The starting design is a 67-residue minibinder set against the DSP-PTPase phosphatase domain-containing protein (Swiss Army Knife protein) of Agaricomycetes. Every structure and binding effect described here is computed, and none is measured.

Target sequence: MSTGWLQWDQETKFVSPGHKLYRSSAPSYAGSDSTQKLTETAVQYLQTQGIDSVISFNQVPYNATEMQLLKDAKISYLHLPVMDYTAATIQQLRSAIAFYKDPKHKATLVHCGFGWGRTGTGVTAIQLDATQGANPPESEWKSVNHVEESVQVAVLKQLKSELQKA

Starting binder: VSEKFKELYKAEIGKNSKKIGSFFYSEDEIDPDSPAFQYYIESLLELSDKGIIYLSPEFIEELKKLR

Predicted starting complex, target first:
Amino acid sequence: MSTGWLQWDQETKFVSPGHKLYRSSAPSYAGSDSTQKLTETAVQYLQTQGIDSVISFNQVPYNATEMQLLKDAKISYLHLPVMDYTAATIQQLRSAIAFYKDPKHKATLVHCGFGWGRTGTGVTAIQLDATQGANPPESEWKSVNHVEESVQVAVLKQLKSELQKA
Amino acid sequence: VSEKFKELYKAEIGKNSKKIGSFFYSEDEIDPDSPAFQYYIESLLELSDKGIIYLSPEFIEELKKLR
Repeated sequence: MSTGWLQWDQETKFVSPGHKLYRSSAPSYAGSDSTQKLTETAVQYLQTQGIDSVISFNQVPYNATEMQLLKDAKISYLHLPVMDYTAATIQQLRSAIAFYKDPKHKATLVHCGFGWGRTGTGVTAIQLDATQGANPPESEWKSVNHVEESVQVAVLKQLKSELQKA
Repeated sequence: VSEKFKELYKAEIGKNSKKIGSFFYSEDEIDPDSPAFQYYIESLLELSDKGIIYLSPEFIEELKKLR
């Protein structure tokens, strides 16, 4: 039976010690942000992977039933809505970073709709934080992490600059 | 967080969930001192200040108290 999570991958490079990082599409993705549907099977898969927290950049929220599935599975949830083809703000990215690094969270899934541009921006932000702005190199943001839009690159450049000044 | 904040937040999610998102810990009350929550409320205030989202004055006041 399909888990419903497309583009699924674990990020093992440039992560914070003690905090696993995963990425994917929205569950049940079928062509647009609004096709997101969290099923019991999808949640069971998160549990088999040890996921205890989810960060979504999809513009579409989980509905009350879907939220209850996460609550019943003891999975924390941060929803930072970002319209497709746009960039999360610096504050949203810093919220995501801090949520991922929360001592209560050992394994975080980051997703959006398709699982590329908005997700890749969030994953790259987390990796930049874990390496004080050093990694991944900008040449890998699009090619490896699937950052897509120039505005997404711009916000990551700003975040990198801020992290290197800290 | 206060019970007033919880009531106002629940109401804002009910009318604005696509714009404001949500924040919760699966087993605990929201810790207002957590950095993740502080950045989350800063993002809401920033979007409100720019006119991108509309938050009630009462909710804005409660967010500012939590900073």

The binder's first strand pairs with a target strand, making backbone hydrogen bonds from S22 and F24 to target H79 and Y77. The following loop reaches target K74, S76, D102 and K104, while the second helix lays A36, Y39 and S43 along the target helix spanning Q91 to F99.

Each round mutates the template, meaning the best design so far. Residues belong to the binder unless marked as the target's.

## Round 1

Y39->Q is predicted to be very harmful. The tyrosine rests against target R94 and S95, and with glutamine the binder cannot be placed reliably. The broad ring may provide support that a slimmer, polar side chain cannot.

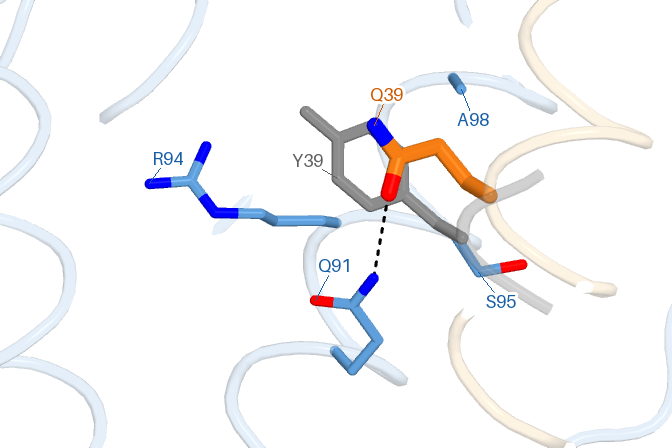
Y39->Q beside target R94 and S95, with the old side chain gray, the new one orange and target residues blue. Each close-up shows one of several predicted models, with close polar atoms joined by dashes; the text counts only contacts that most of the models share.

## Round 2

K18->S is favored by the calculation and enters the template. Lysine leaned on target P61, whereas serine only grazes target Q59, P61 and P81. Elsewhere, Y25 gains contact with target K104. The long, charged side chain seems dispensable in this loop, though the local contacts do not explain the gain.

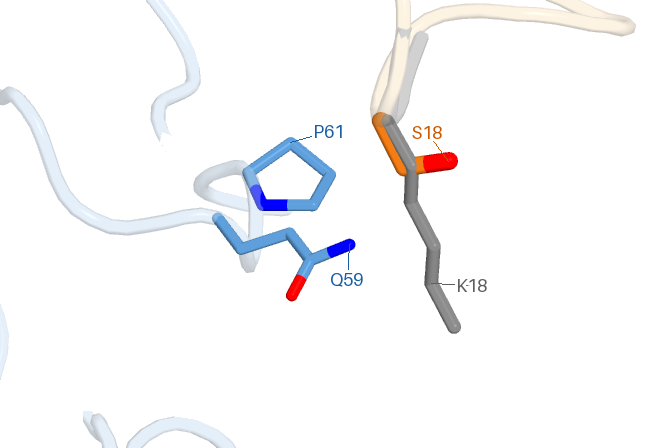
K18->S near target Q59 and P61.

## Round 3

The calculation disfavors E27->L. The loop glutamate lay against target K74, but leucine finds no lasting partner, and the binder strand loses packing against target M67, K71 and Y77. An acid probably suits this lysine-rich edge better than a hydrocarbon does.

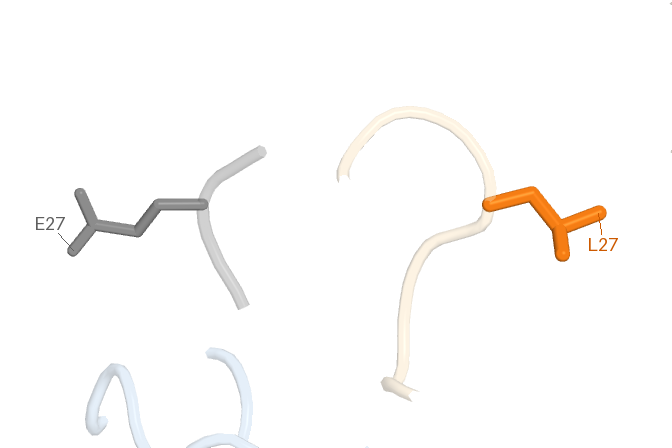
E27->L, with the old binder overlaid on the new pose and no target residue near enough to draw.

## Round 4

F24->M/E46->Y is predicted to be helpful, and both mutations are carried forward. Methionine keeps the backbone bond to target Y77 and contact with target K71, while giving up target M67 and S76 in this model. On the helix, tyrosine settles against target T89 and Q91, which glutamate hardly reached, and S43 gains target Q92. Fuller helix packing is a plausible cause, but neither mutation is tested alone.

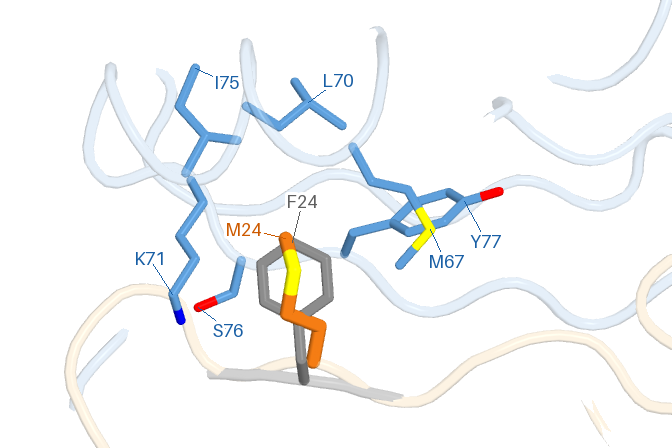
F24->M among target M67, K71 and Y77.

## Round 5

I20->Y/L47->F is strongly disfavored. Loop residue I20 only brushed target H79 and P81, as helix residue L47 did target T89 and Q92. With both aromatic, no dependable pose emerges. Either ring might crowd the interface or disturb the binder's own fold.

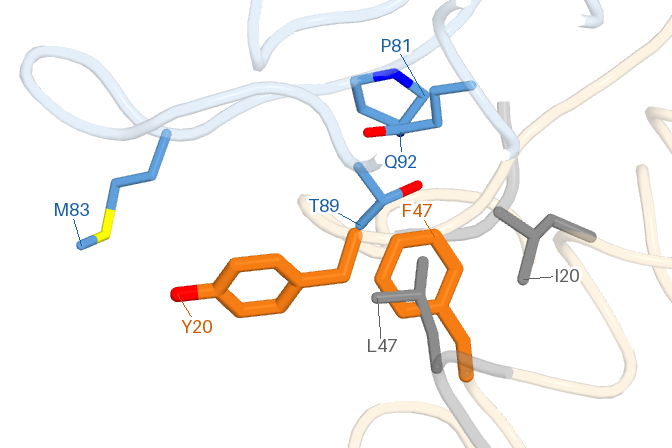
I20->Y/L47->F with target P81, M83, T89 and Q92.

## Round 6

The prediction for S26->N/S43->T is very harmful. Asparagine keeps its backbone bond to target S76 but lacks serine's hydrogen bond to the backbone of target K74, and neighboring E27 loses its salt bridge to that lysine. Threonine retains target Q92 and lets go of target Q91. Even modest growth may be awkward at either site.

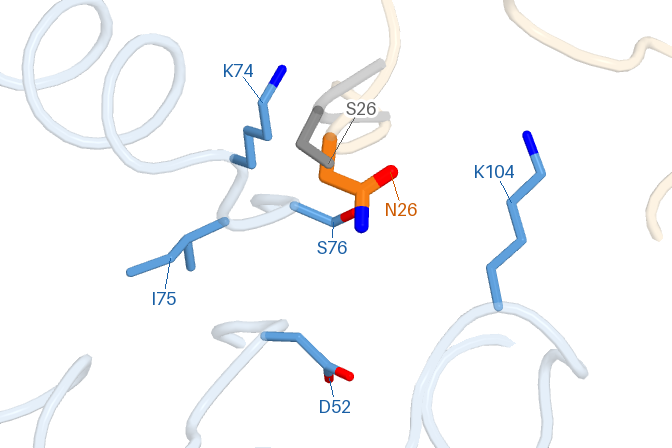
S26->N next to target K74, I75 and S76.

## Round 7

The calculation strongly disfavors A36->E. Glutamate preserves alanine's backbone bond to target S95 and its contacts with target A98 and F99, but brings a negative charge close to target D102. Repulsion, along with the cost of holding a charge against a nonpolar patch, likely accounts for the penalty.

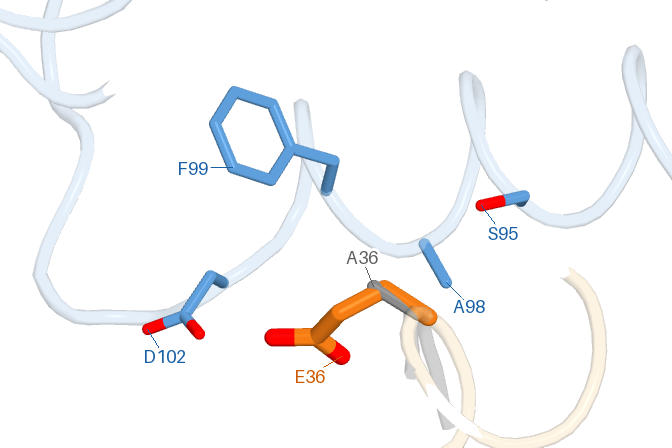
A36->E facing target S95, A98, F99 and D102.

## Round 8

S22->W/Y25->R is predicted to be harmful. Tryptophan maintains the strand pairing and adds target M67. Arginine, however, gives up tyrosine's contacts with target F99 and H105 and its hydrogen bond to target D102, and the E27 salt bridge disappears. The losses in the loop may outweigh the extra strand contact.

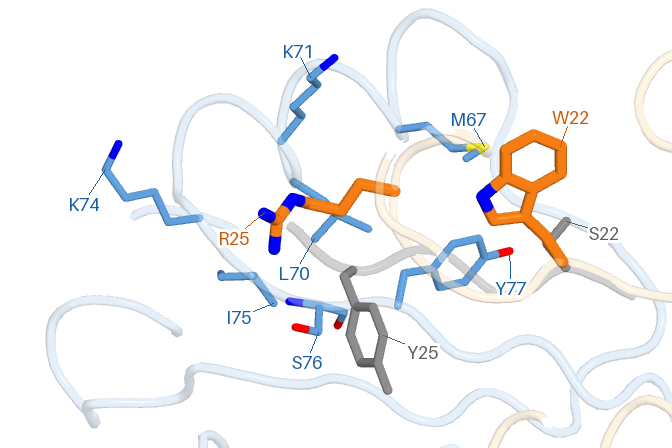
S22->W/Y25->R near target M67, S76 and Y77, with the old binder overlaid on the new pose.

## Round 9

Y25->F is disfavored. Removing the hydroxyl removes the hydrogen bond to target D102, and the ring no longer sits against target F99 and H105. S26 also loses its backbone bond to target S76. This suggests that a suitable polar group at position 25 helps seat the loop.

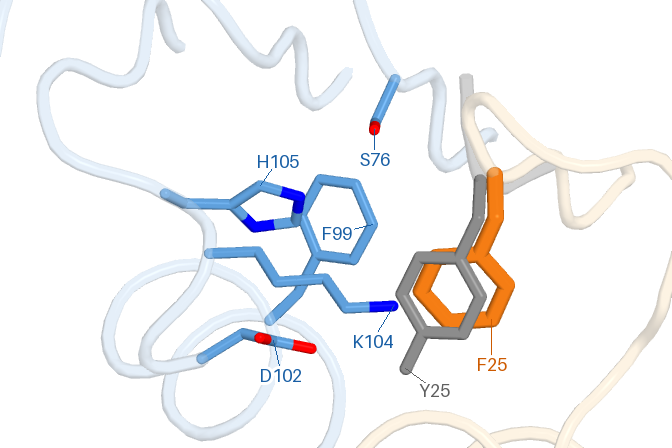
Y25->F amid target S76, F99, D102 and H105.

## Round 10

G21->I comes out as very harmful in the prediction. Isoleucine presses on target P81, which glycine only skimmed, but S17 leaves target P61 and E27 leaves target K74. Glycine may allow a backbone shape or close approach, just before the strand, that a branched residue cannot.

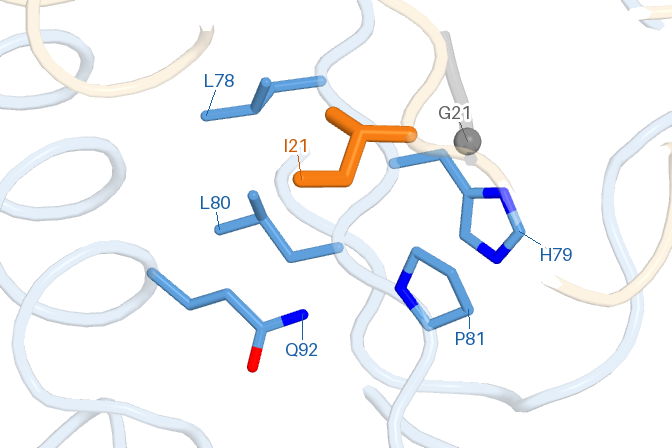
G21->I alongside target H79, L80 and P81.

## Round 11

K19->F/M24->Q is strongly disfavored by the calculation. K19 was only marginally in touch with target P81, whereas M24 lay against target K71 and Y77 and bonded to the latter's backbone. Neither replacement holds a contact. The lost strand pairing is the likelier cause, although the two effects are not separated.

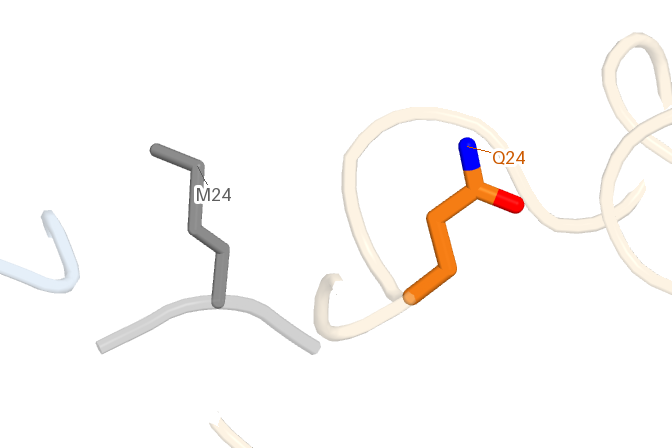
M24->Q, with the old binder superimposed on the new pose and no target residue within drawing range.

## Round 12

S26->Y/Y39->K is predicted to do great harm. Position 26 loses its hydrogen bond to the backbone of target K74, and E27 switches its salt bridge from that lysine to target K104. K39 still meets target R94 and S95, but a flexible cation is probably a poor substitute for a ring beside arginine.

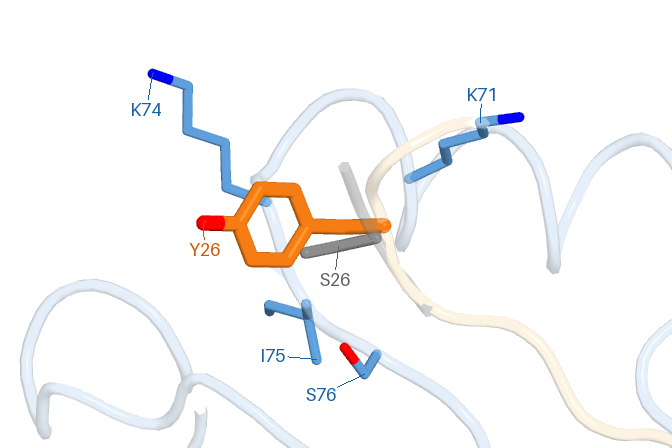
S26->Y by target K74, I75 and S76.

## Round 13

The calculation favors S22->I/Y25->E, and the pair joins the template. Isoleucine, a good strand former, keeps the backbone bond to target H79 and contact with target Y77 while adding the nonpolar target M67. Glutamate trades tyrosine's contacts for a hydrogen bond to target S76 and a salt bridge to target K104, and S26 gains a further bond to target S76. Together these gains apparently outweigh placing E25 near the acidic target D102.

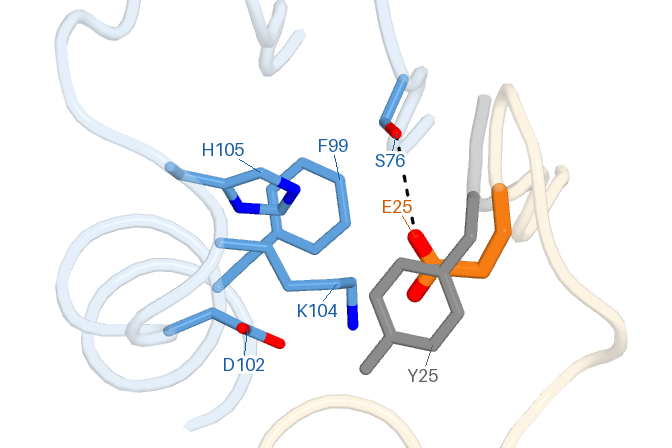
Y25->E with target S76, D102 and K104.

## Round 14

M24->R/S43->D is predicted to be harmful. Arginine preserves the strand pairing but replaces methionine's packing against target K71 and Y77 with a positive charge near that lysine. Aspartate gains a hydrogen bond to target T89 and loses target Q92. Repulsion at position 24 may contribute, as may the loss of E27's salt bridge.

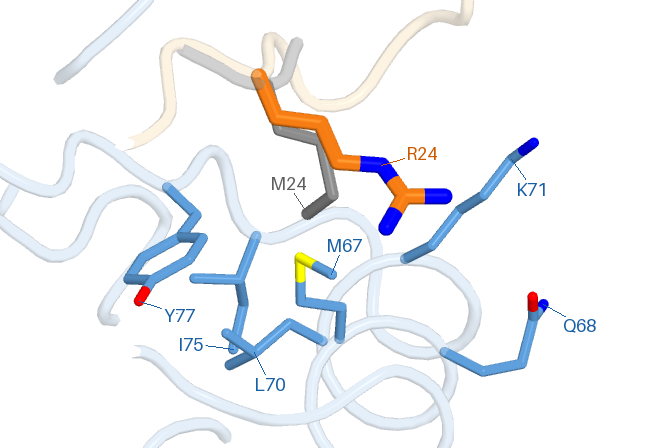
M24->R beside target M67, K71 and Y77.

## Round 15

S26->D/Y40->F is disfavored. Aspartate retains the backbone bond to target S76 but loses serine's side-chain bond to it, along with contact with target I75. On the helix, phenylalanine engages target L78 and L80 more closely than tyrosine did. Any benefit from that seems too small to offset the altered loop.

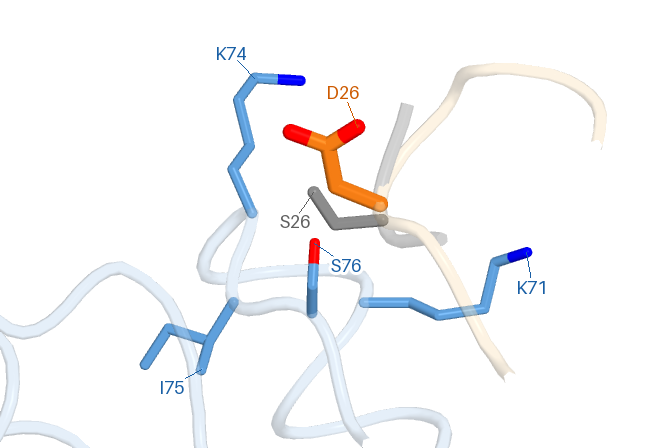
S26->D near target K74, I75 and S76.

## Round 16

The calculation heavily disfavors S26->T/Y39->R. Threonine makes neither of serine's hydrogen bonds to target S76. Arginine reaches target A98 but sets a like charge beside target R94, and A36 loses its backbone bond to target S95. Both loop and helix are disturbed, so either mutation could be responsible.

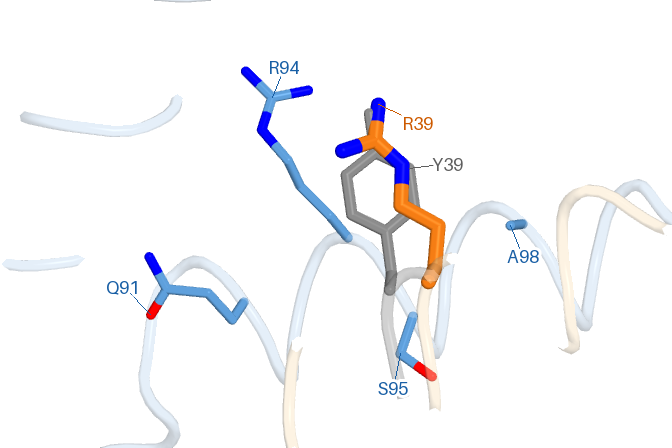
Y39->R opposite target R94, S95 and A98.

## Round 17

P35->V is predicted to be harmless but brings no clear gain, so the template keeps proline. Valine makes fuller contact with target A98, while E25 loses its salt bridge to target K104. These changes may cancel, or this helix position may simply matter little.

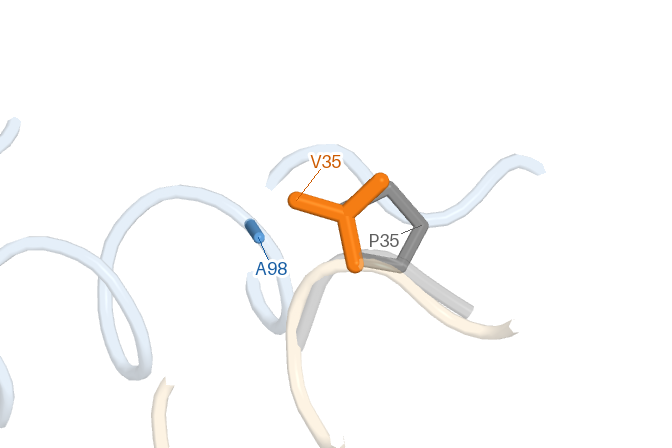
P35->V next to target A98.

## Round 18

Y39->E is computed to be very harmful. Glutamate still touches target R94 and S95 and adds target A98, yet forms no salt bridge with the arginine. Along the helix, A36, S43 and Y46 lose their links to target S95, Q92 and T89, respectively. Since neutral, positive and negative replacements all fare badly, alone or paired, tyrosine's shape probably matters more than charge.

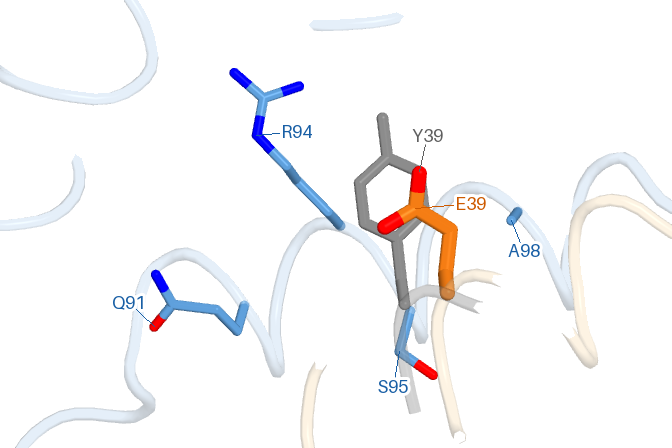
Y39->E against target Q91, R94, S95 and A98.

## Round 19

Y40->F/Y46->D is disfavored by the calculation. Phenylalanine again nestles against target L78 and L80, but aspartate loses target Q91 and scarcely reaches target T89. This fits a useful role for the Y46 ring, although Y40->F is never tested alone and could carry its own cost.

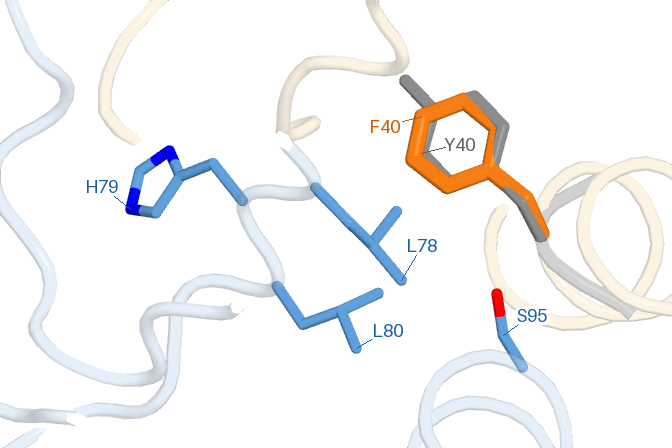
Y40->F among target L78, H79, L80 and S95.

## The resulting design

The best design is the template from round 13, carrying K18->S/S22->I/F24->M/Y25->E/E46->Y. The calculation strongly favors it over the start and models its interface with confidence.

Final binder: VSEKFKELYKAEIGKNSSKIGIFMESEDEIDPDSPAFQYYIESLLYLSDKGIIYLSPEFIEELKKLR

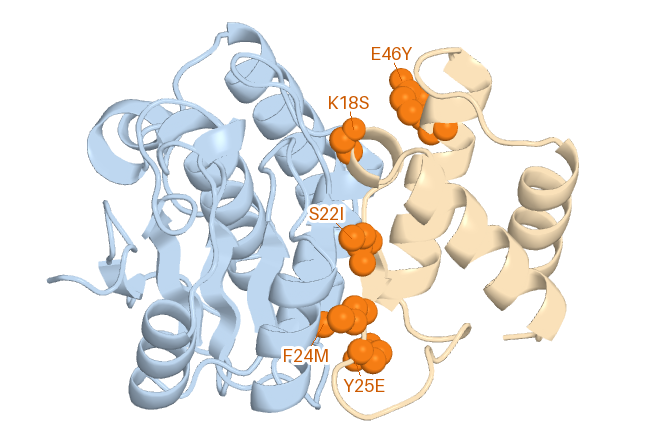
The final complex, with the target pale blue, the binder pale orange and side chains that differ from the start as orange spheres.

## What this target wants

The predictions favor a binder strand paired with target Y77 and H79 and lined with nonpolar side chains: I22 and M24 over target M67 and Y77, and F23 against target L78 and F99. Ahead of the strand, they prefer serine to lysine at 18 and glycine to isoleucine at 21.

In the following loop, they favor a serine flanked by acids, with E25 and E27 meeting target K104 and K74, and S26 bonding to target S76. On the helix, they favor a small, uncharged A36 and tyrosine at 39 against target R94 and S95, with S43 and Y46 extending the contact around target Q91.

The clearest things to avoid are replacing Y39 with a flexible polar or charged residue, putting an acid at 36, and adding branched bulk at 21. Designs that replace S26 or make position 24 polar are also consistently disfavored, though that evidence comes only from paired mutations.